Substitutions in a minibinder against an ArsR-type helix-turn-helix protein

The target was an HTH arsR-type domain-containing protein from the Microgenomates group: MSFFLKILSEENRLRLLKELSKKENCVCDLVKSTKLSQSLISHHIADLKDFGLIKGREVGPRTYYSLTRKGQKVVQILGEVEV

The starting binder had 70 residues: MSKEDRLALFAYLIFRVSGENAPKKLEERGYGEEAEKAIEEYYEKLKKKYPKASKKVEEELEKEEEEEEQ

In the starting model, binder helix 1 lay across a hydrophobic surface that included target L8, L14, F51, V74, I77 and L78. Helix 4 ran past target R69, K70, K73 and V81, helix 2 met target D47 and F51, and helix 3 reached the target's N-terminal helix. All structures and outcomes here were computed, not measured. Each variant was built on and compared with the baseline, meaning the best design up to that point.

1. Introduced into the binder, E to F at position 64 improved predicted affinity. The glutamate had formed a salt bridge with target R69 and touched K73, whereas the ring lay against target R69, K70 and K73. The long aliphatic stems of these basic residues probably offered a good surface for an aromatic group. This variant became the baseline.

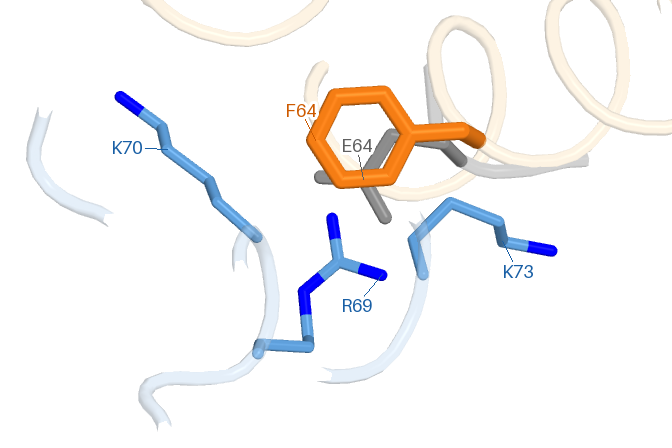
E to F at position 64 beside target R69, K70 and K73, with the old side chain gray, the new one orange and target residues blue. Here and below, any dashes link polar atoms that lie close in one sampled model; only those that persist from model to model count as bonds in the text.

2. Next came A to D at position 11, E to L at 34, Y to R at 42 and F to K at 64: predicted binding worsened. Binder D11 and R42 gained hydrogen bonds to target S9 and the L5 backbone, respectively. However, position 34 lost target F4 and position 64 lost the basic patch, which may have outweighed those bonds.

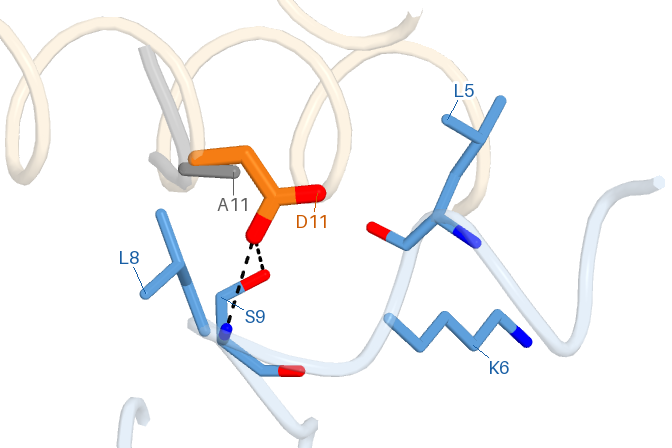
A to D at position 11, with target L5, L8 and S9.

3. The predicted affinity conferred by V to I at position 17 roughly equalled the baseline's. The larger helix 1 side chain kept target K70 and V74 and added K73, while binder L61 lost target I77. The substitution was not adopted here.

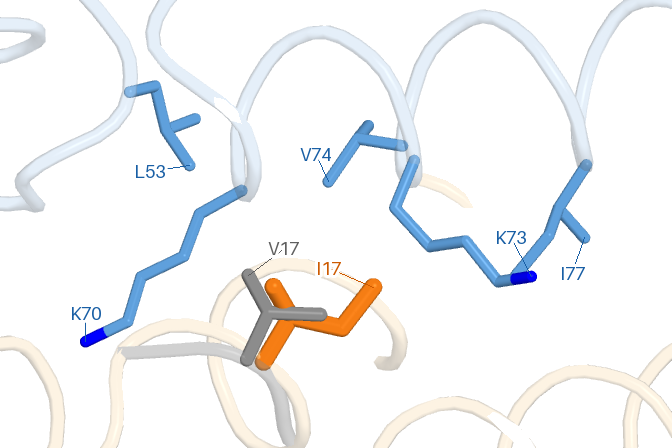
V to I at position 17, with target K70, K73 and V74.

4. With S to A at position 18, Y to L at 31, V to I at 57 and F to E at 64, predicted binding went down sharply. The first three positions kept their partners, but binder E64 exchanged the ring's packing for a salt bridge to target R69. That reversal of the earlier gain likely contributed.

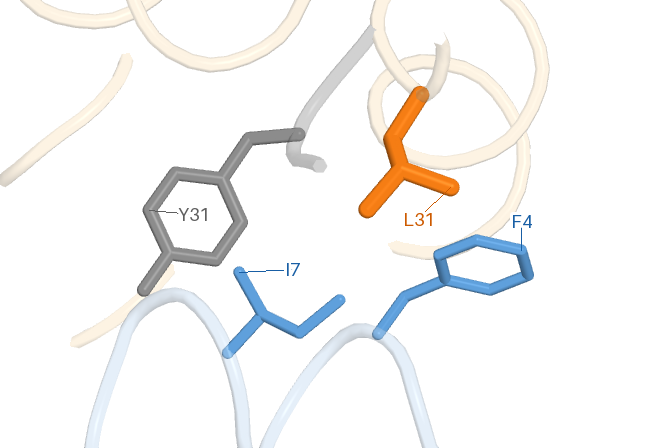
Y to L at position 31 near target F4 and I7, with the old binder overlaid on the new pose.

5. Following R to V at position 6, V to I at 17, K to A at 25 and K to I at 56, the binder was predicted to bind more tightly. Losing binder R6 removed a positive charge near target K18. Binder A25 settled against target F51, and binder I56 replaced a salt bridge to target E80 with packing against E80 and V81. Binder I17 again reached target K73, but had been neutral alone, so reduced repulsion or the other nonpolar contacts may have mattered more. All four substitutions entered the baseline.

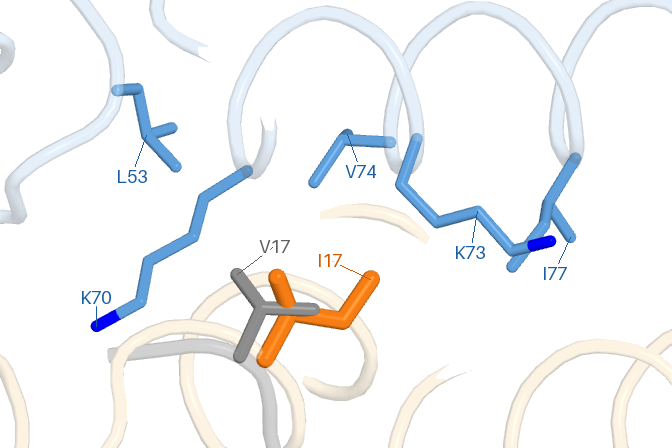
V to I at position 17, among target L53, K70, K73, V74 and I77.

6. Introduced together, E to R at position 4, A to P at 25, L to Y at 26 and R to P at 29 severely compromised predicted affinity. In the baseline, the three helix 2 positions had engaged target F51, I7, L8 and D47. The variant could not be placed reliably, plausibly because two prolines disrupted that helix.

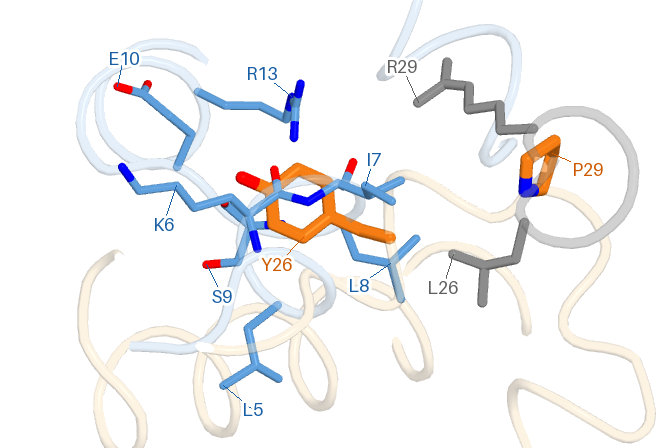
L to Y at position 26 and R to P at 29, overlaid on the baseline pose near target I7 and L8.

7. For L to A at position 7, S to A at 18, I to K at 56 and F to E at 64, modelled binding worsened greatly. The binder shifted, and its shortened residue 7 touched target I7 and E10 instead of M1, S9, E11 and L14. The other three positions kept only glancing contacts, suggesting that helices 1 and 4 had both loosened.

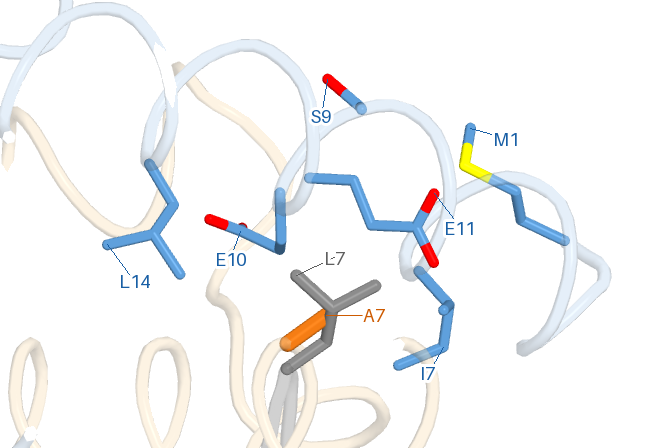
L to A at position 7, with target I7, E10, E11 and L14.

8. The predicted affinity conferred by N to D at position 21 trailed the baseline's by a wide margin. This helix 2 asparagine had rested on target F51, and the variant had no dependable binding geometry. Aspartate is almost the same size, so the likely problem was its charge, next to an aromatic ring and not far from target D50.

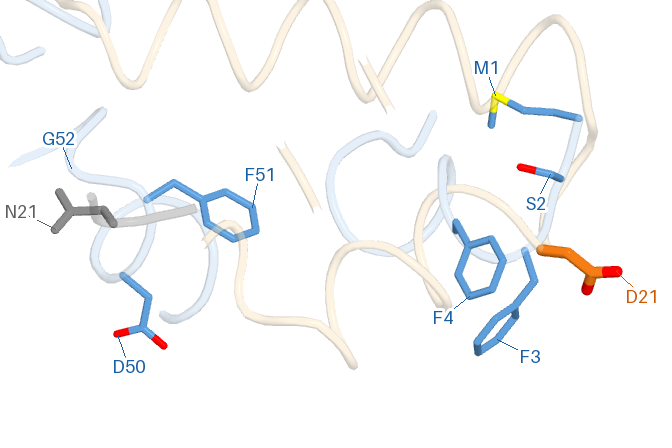
N to D at position 21, overlaid on the baseline pose near target D50 and F51.

9. With E to I at position 4, I to W at 17, E to V at 34 and A to I at 35, predicted binding fell steeply. Binder E4 had contacted target M1, and positions 34 and 35 had touched target F4. Tryptophan may have been too bulky beside target K70, K73 and V74, but no trustworthy complex emerged to show it.

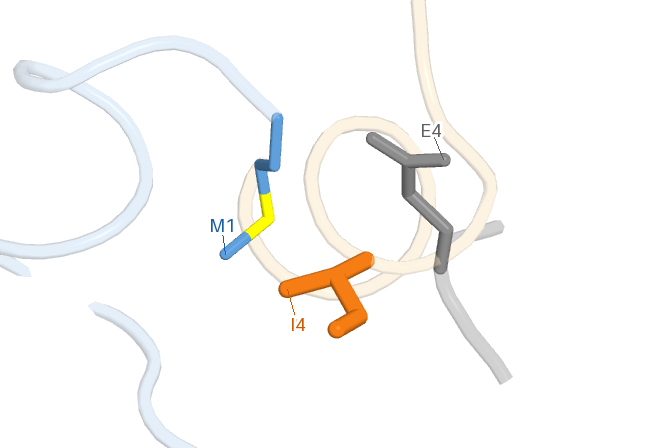
E to I at position 4, overlaid on the baseline pose near target M1.

10. Following A to V at position 11, I to L at 14, A to R at 22 and A to L at 35, the binder was expected to bind about as tightly as the baseline. The pose shifted, moving position 11 from target L5 to I7 and E10, and position 35 from target F4 to F3 and K6. Binder L14 kept target F51 and L53, and binder R22 also met F51. Gains and losses apparently balanced, and the baseline stood.

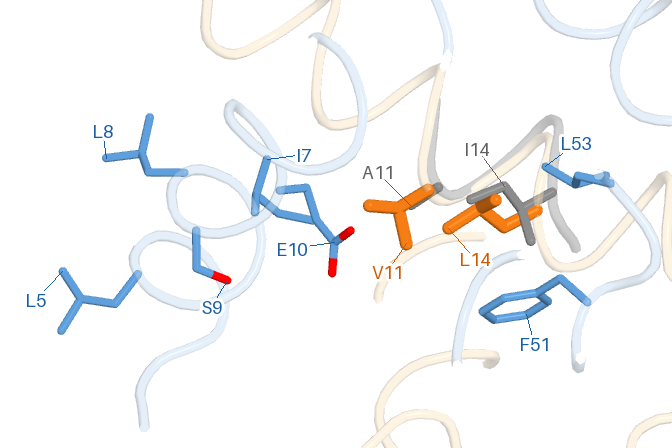
I to L at position 14 and A to V at 11, with target I7, E10, F51 and L53.

11. Introduced alone, E to Q at position 60 conserved predicted affinity. On helix 4, glutamine replaced the salt bridge to target K73 with a hydrogen bond, kept target Q76 and I77, and removed a like charge near target E80. The charge therefore seemed dispensable, though the baseline retained glutamate.

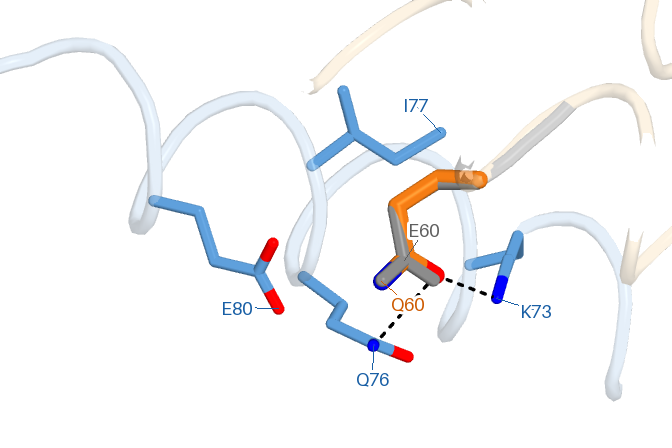
E to Q at position 60, with target K73, Q76, I77 and E80.

12. The next substitution was A to V at position 38: predicted binding held. Either helix 3 side chain leaned on target F4, and the extra methyl groups found no new partner. Alanine stayed.

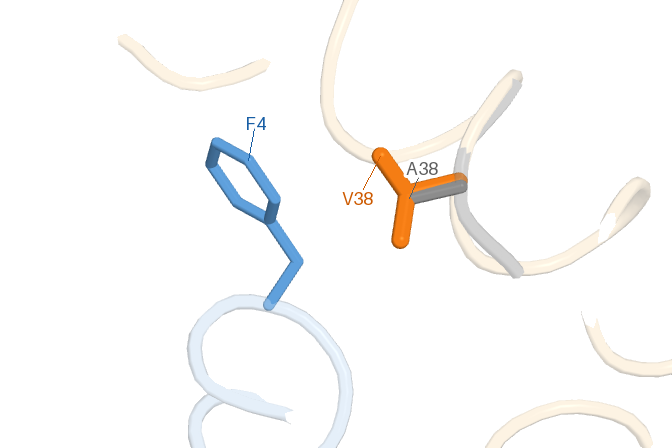
A to V at position 38, with target F4.

13. The computed affinity conferred by E to S at position 4, L to Q at 13, R to M at 29 and L to R at 61 lagged far behind the baseline's. The binder docked differently, with its M29 on target M1 and the salt bridge to target D47 gone. Position 13 lost target V74, I77 and L78, a patch probably ill suited to glutamine.

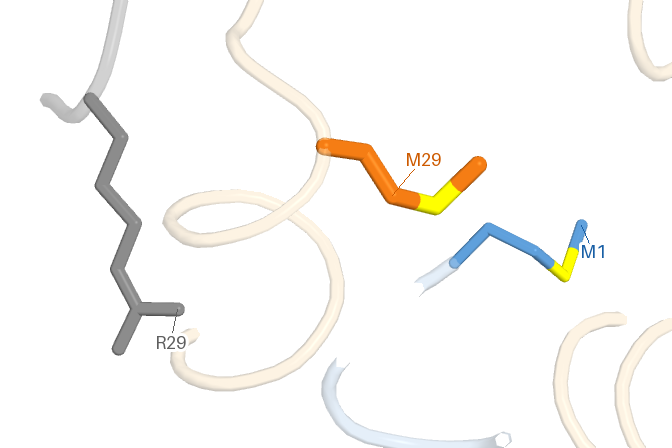
R to M at position 29 near target M1, with the old binder overlaid on the new pose.

14. With A to L at position 11, I to V at 17, E to K at 34 and F to E at 64, predicted binding dropped heavily. The original residues had touched target L5, F4, V74 and the basic patch, and the new contacts could not be assigned. Valine had been adequate at 17 before, so suspicion fell on the other changes, including the lost ring.

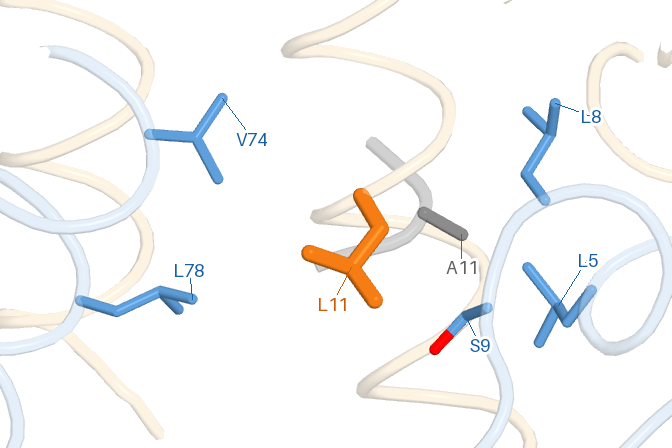
A to L at position 11, overlaid on the baseline pose near target L5, L8 and S9.

15. Following L to Y at position 7, I to M at 14, L to V at 26 and Y to V at 31, the binder was predicted to bind less tightly. Position 7 lost target M1 and S9, and position 14 lost target L8. Both valines appeared too short to reach the target's N-terminal helix, where their predecessors had together covered F3, F4, I7 and L8.

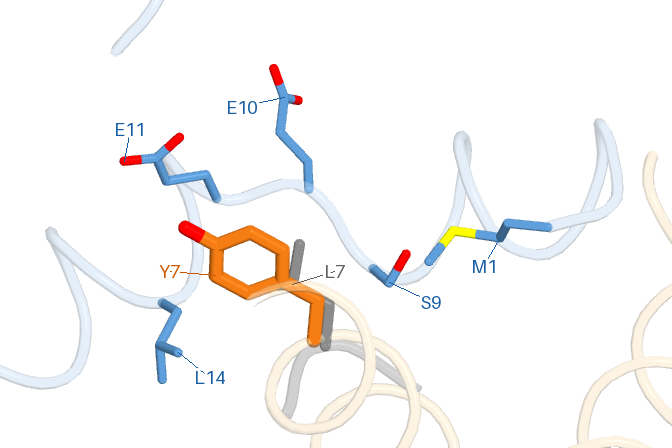
L to Y at position 7, with target M1, S9, E11 and L14.

16. Introduced by itself, I to Q at position 17 badly compromised predicted affinity. Glutamine still touched target V74 but no longer packed against K70 or K73, and a backbone hydrogen bond to target K70 moved from binder position 18 to 17. Since valine and isoleucine had performed alike, the site seemed to need a compact hydrophobic residue.

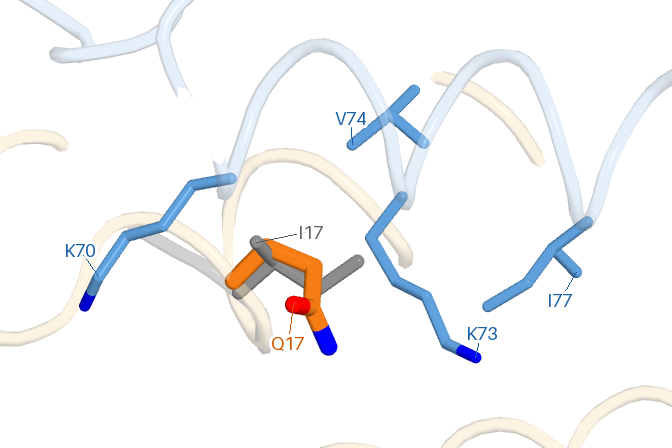
I to Q at position 17, with target K70, K73 and V74.

17. For E to I at position 60, modelled binding worsened. Isoleucine contacted target I77 and E80 but gave up the polar bonds to target K73 and Q76. Glutamate and glutamine had both bonded to that pair, suggesting that hydrogen bonding mattered more here than added hydrophobicity.

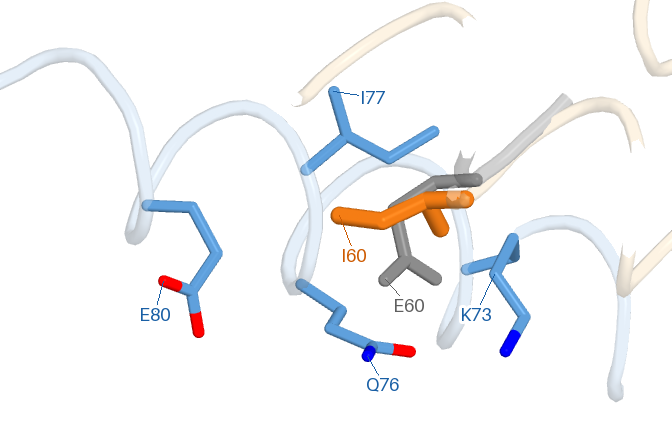
E to I at position 60, with target K73, Q76, I77 and E80.

18. The predicted affinity conferred by K to W at position 3, L to G at 9, A to F at 11 and A to P at 25 fell far short of the baseline's. The old residues had supplied a salt bridge to target E11 and packing against target L78, L5 and F51. The variant's placement was uncertain. Glycine and proline may have destabilized their helices, or phenylalanine may have crowded the interface.

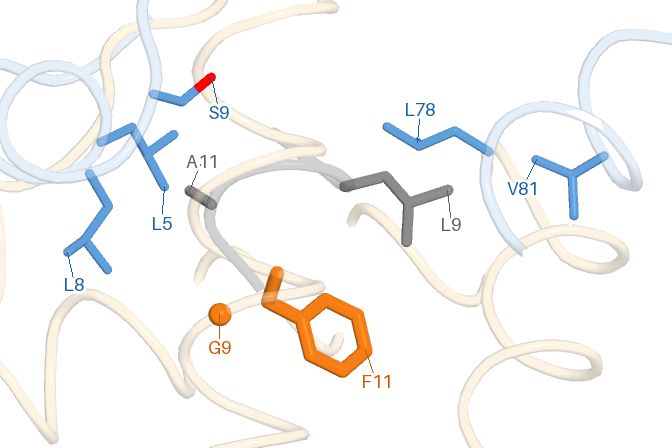
A to F at position 11 and L to G at 9, overlaid on the baseline pose near target L5, L8 and L78.

19. With L to N at position 13, predicted binding went down drastically. Leucine had sat against target V74, I77 and L78, and without it no convincing complex formed in the model. A shorter, polar amide presumably could not repay the cost of shedding water against that nonpolar surface.

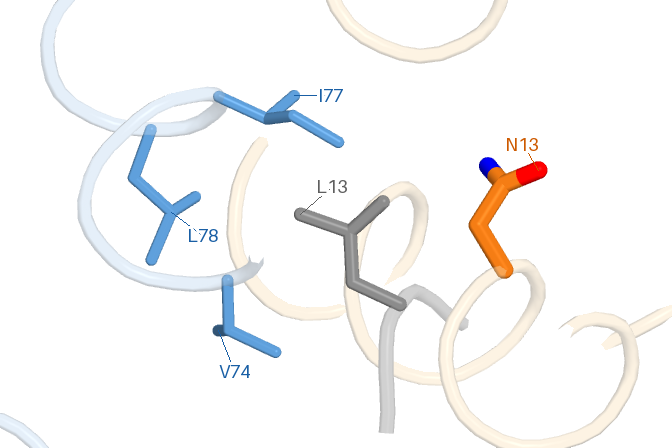
L to N at position 13, overlaid on the baseline pose near target V74, I77 and L78.

The best design overall was variant 5, predicted to bind far better than the start. It carried V6, I17, A25, I56 and F64: MSKEDVLALFAYLIFRISGENAPKALEERGYGEEAEKAIEEYYEKLKKKYPKASKIVEEELEKFEEEEEQ

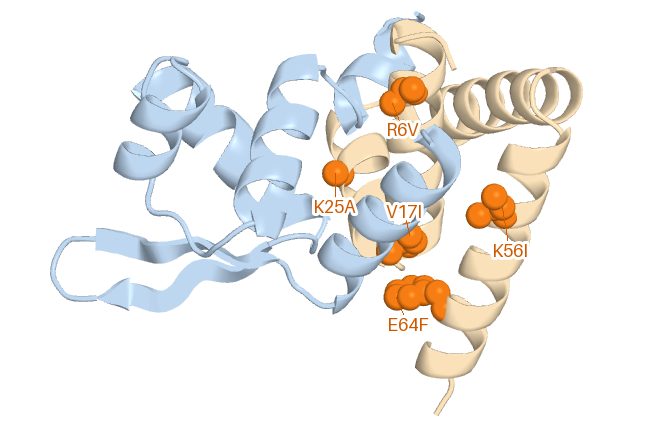
The final complex, with the target pale blue, the binder pale orange and side chains that differ from the start as orange spheres.

For this target, the predictions favored a hydrophobic face on binder helix 1, with leucine at 13 and valine or isoleucine at 17 around target V74. Binder L7, F10 and I14 extended that face, and binder L26 and Y31 covered the target's N-terminal helix, although none of these was tested alone. On helix 4, they favored phenylalanine at 64 against target R69, K70 and K73, and a hydrogen-bonding glutamate or glutamine at 60. Nonpolar residues at 6, 25 and 56 were favored as part of a group.

The clearest things to avoid were polar side chains at binder positions 13 and 17 and a negative charge at 21. Prolines in helix 2 and large residues at 11 also looked risky, though that evidence came only from combined substitutions.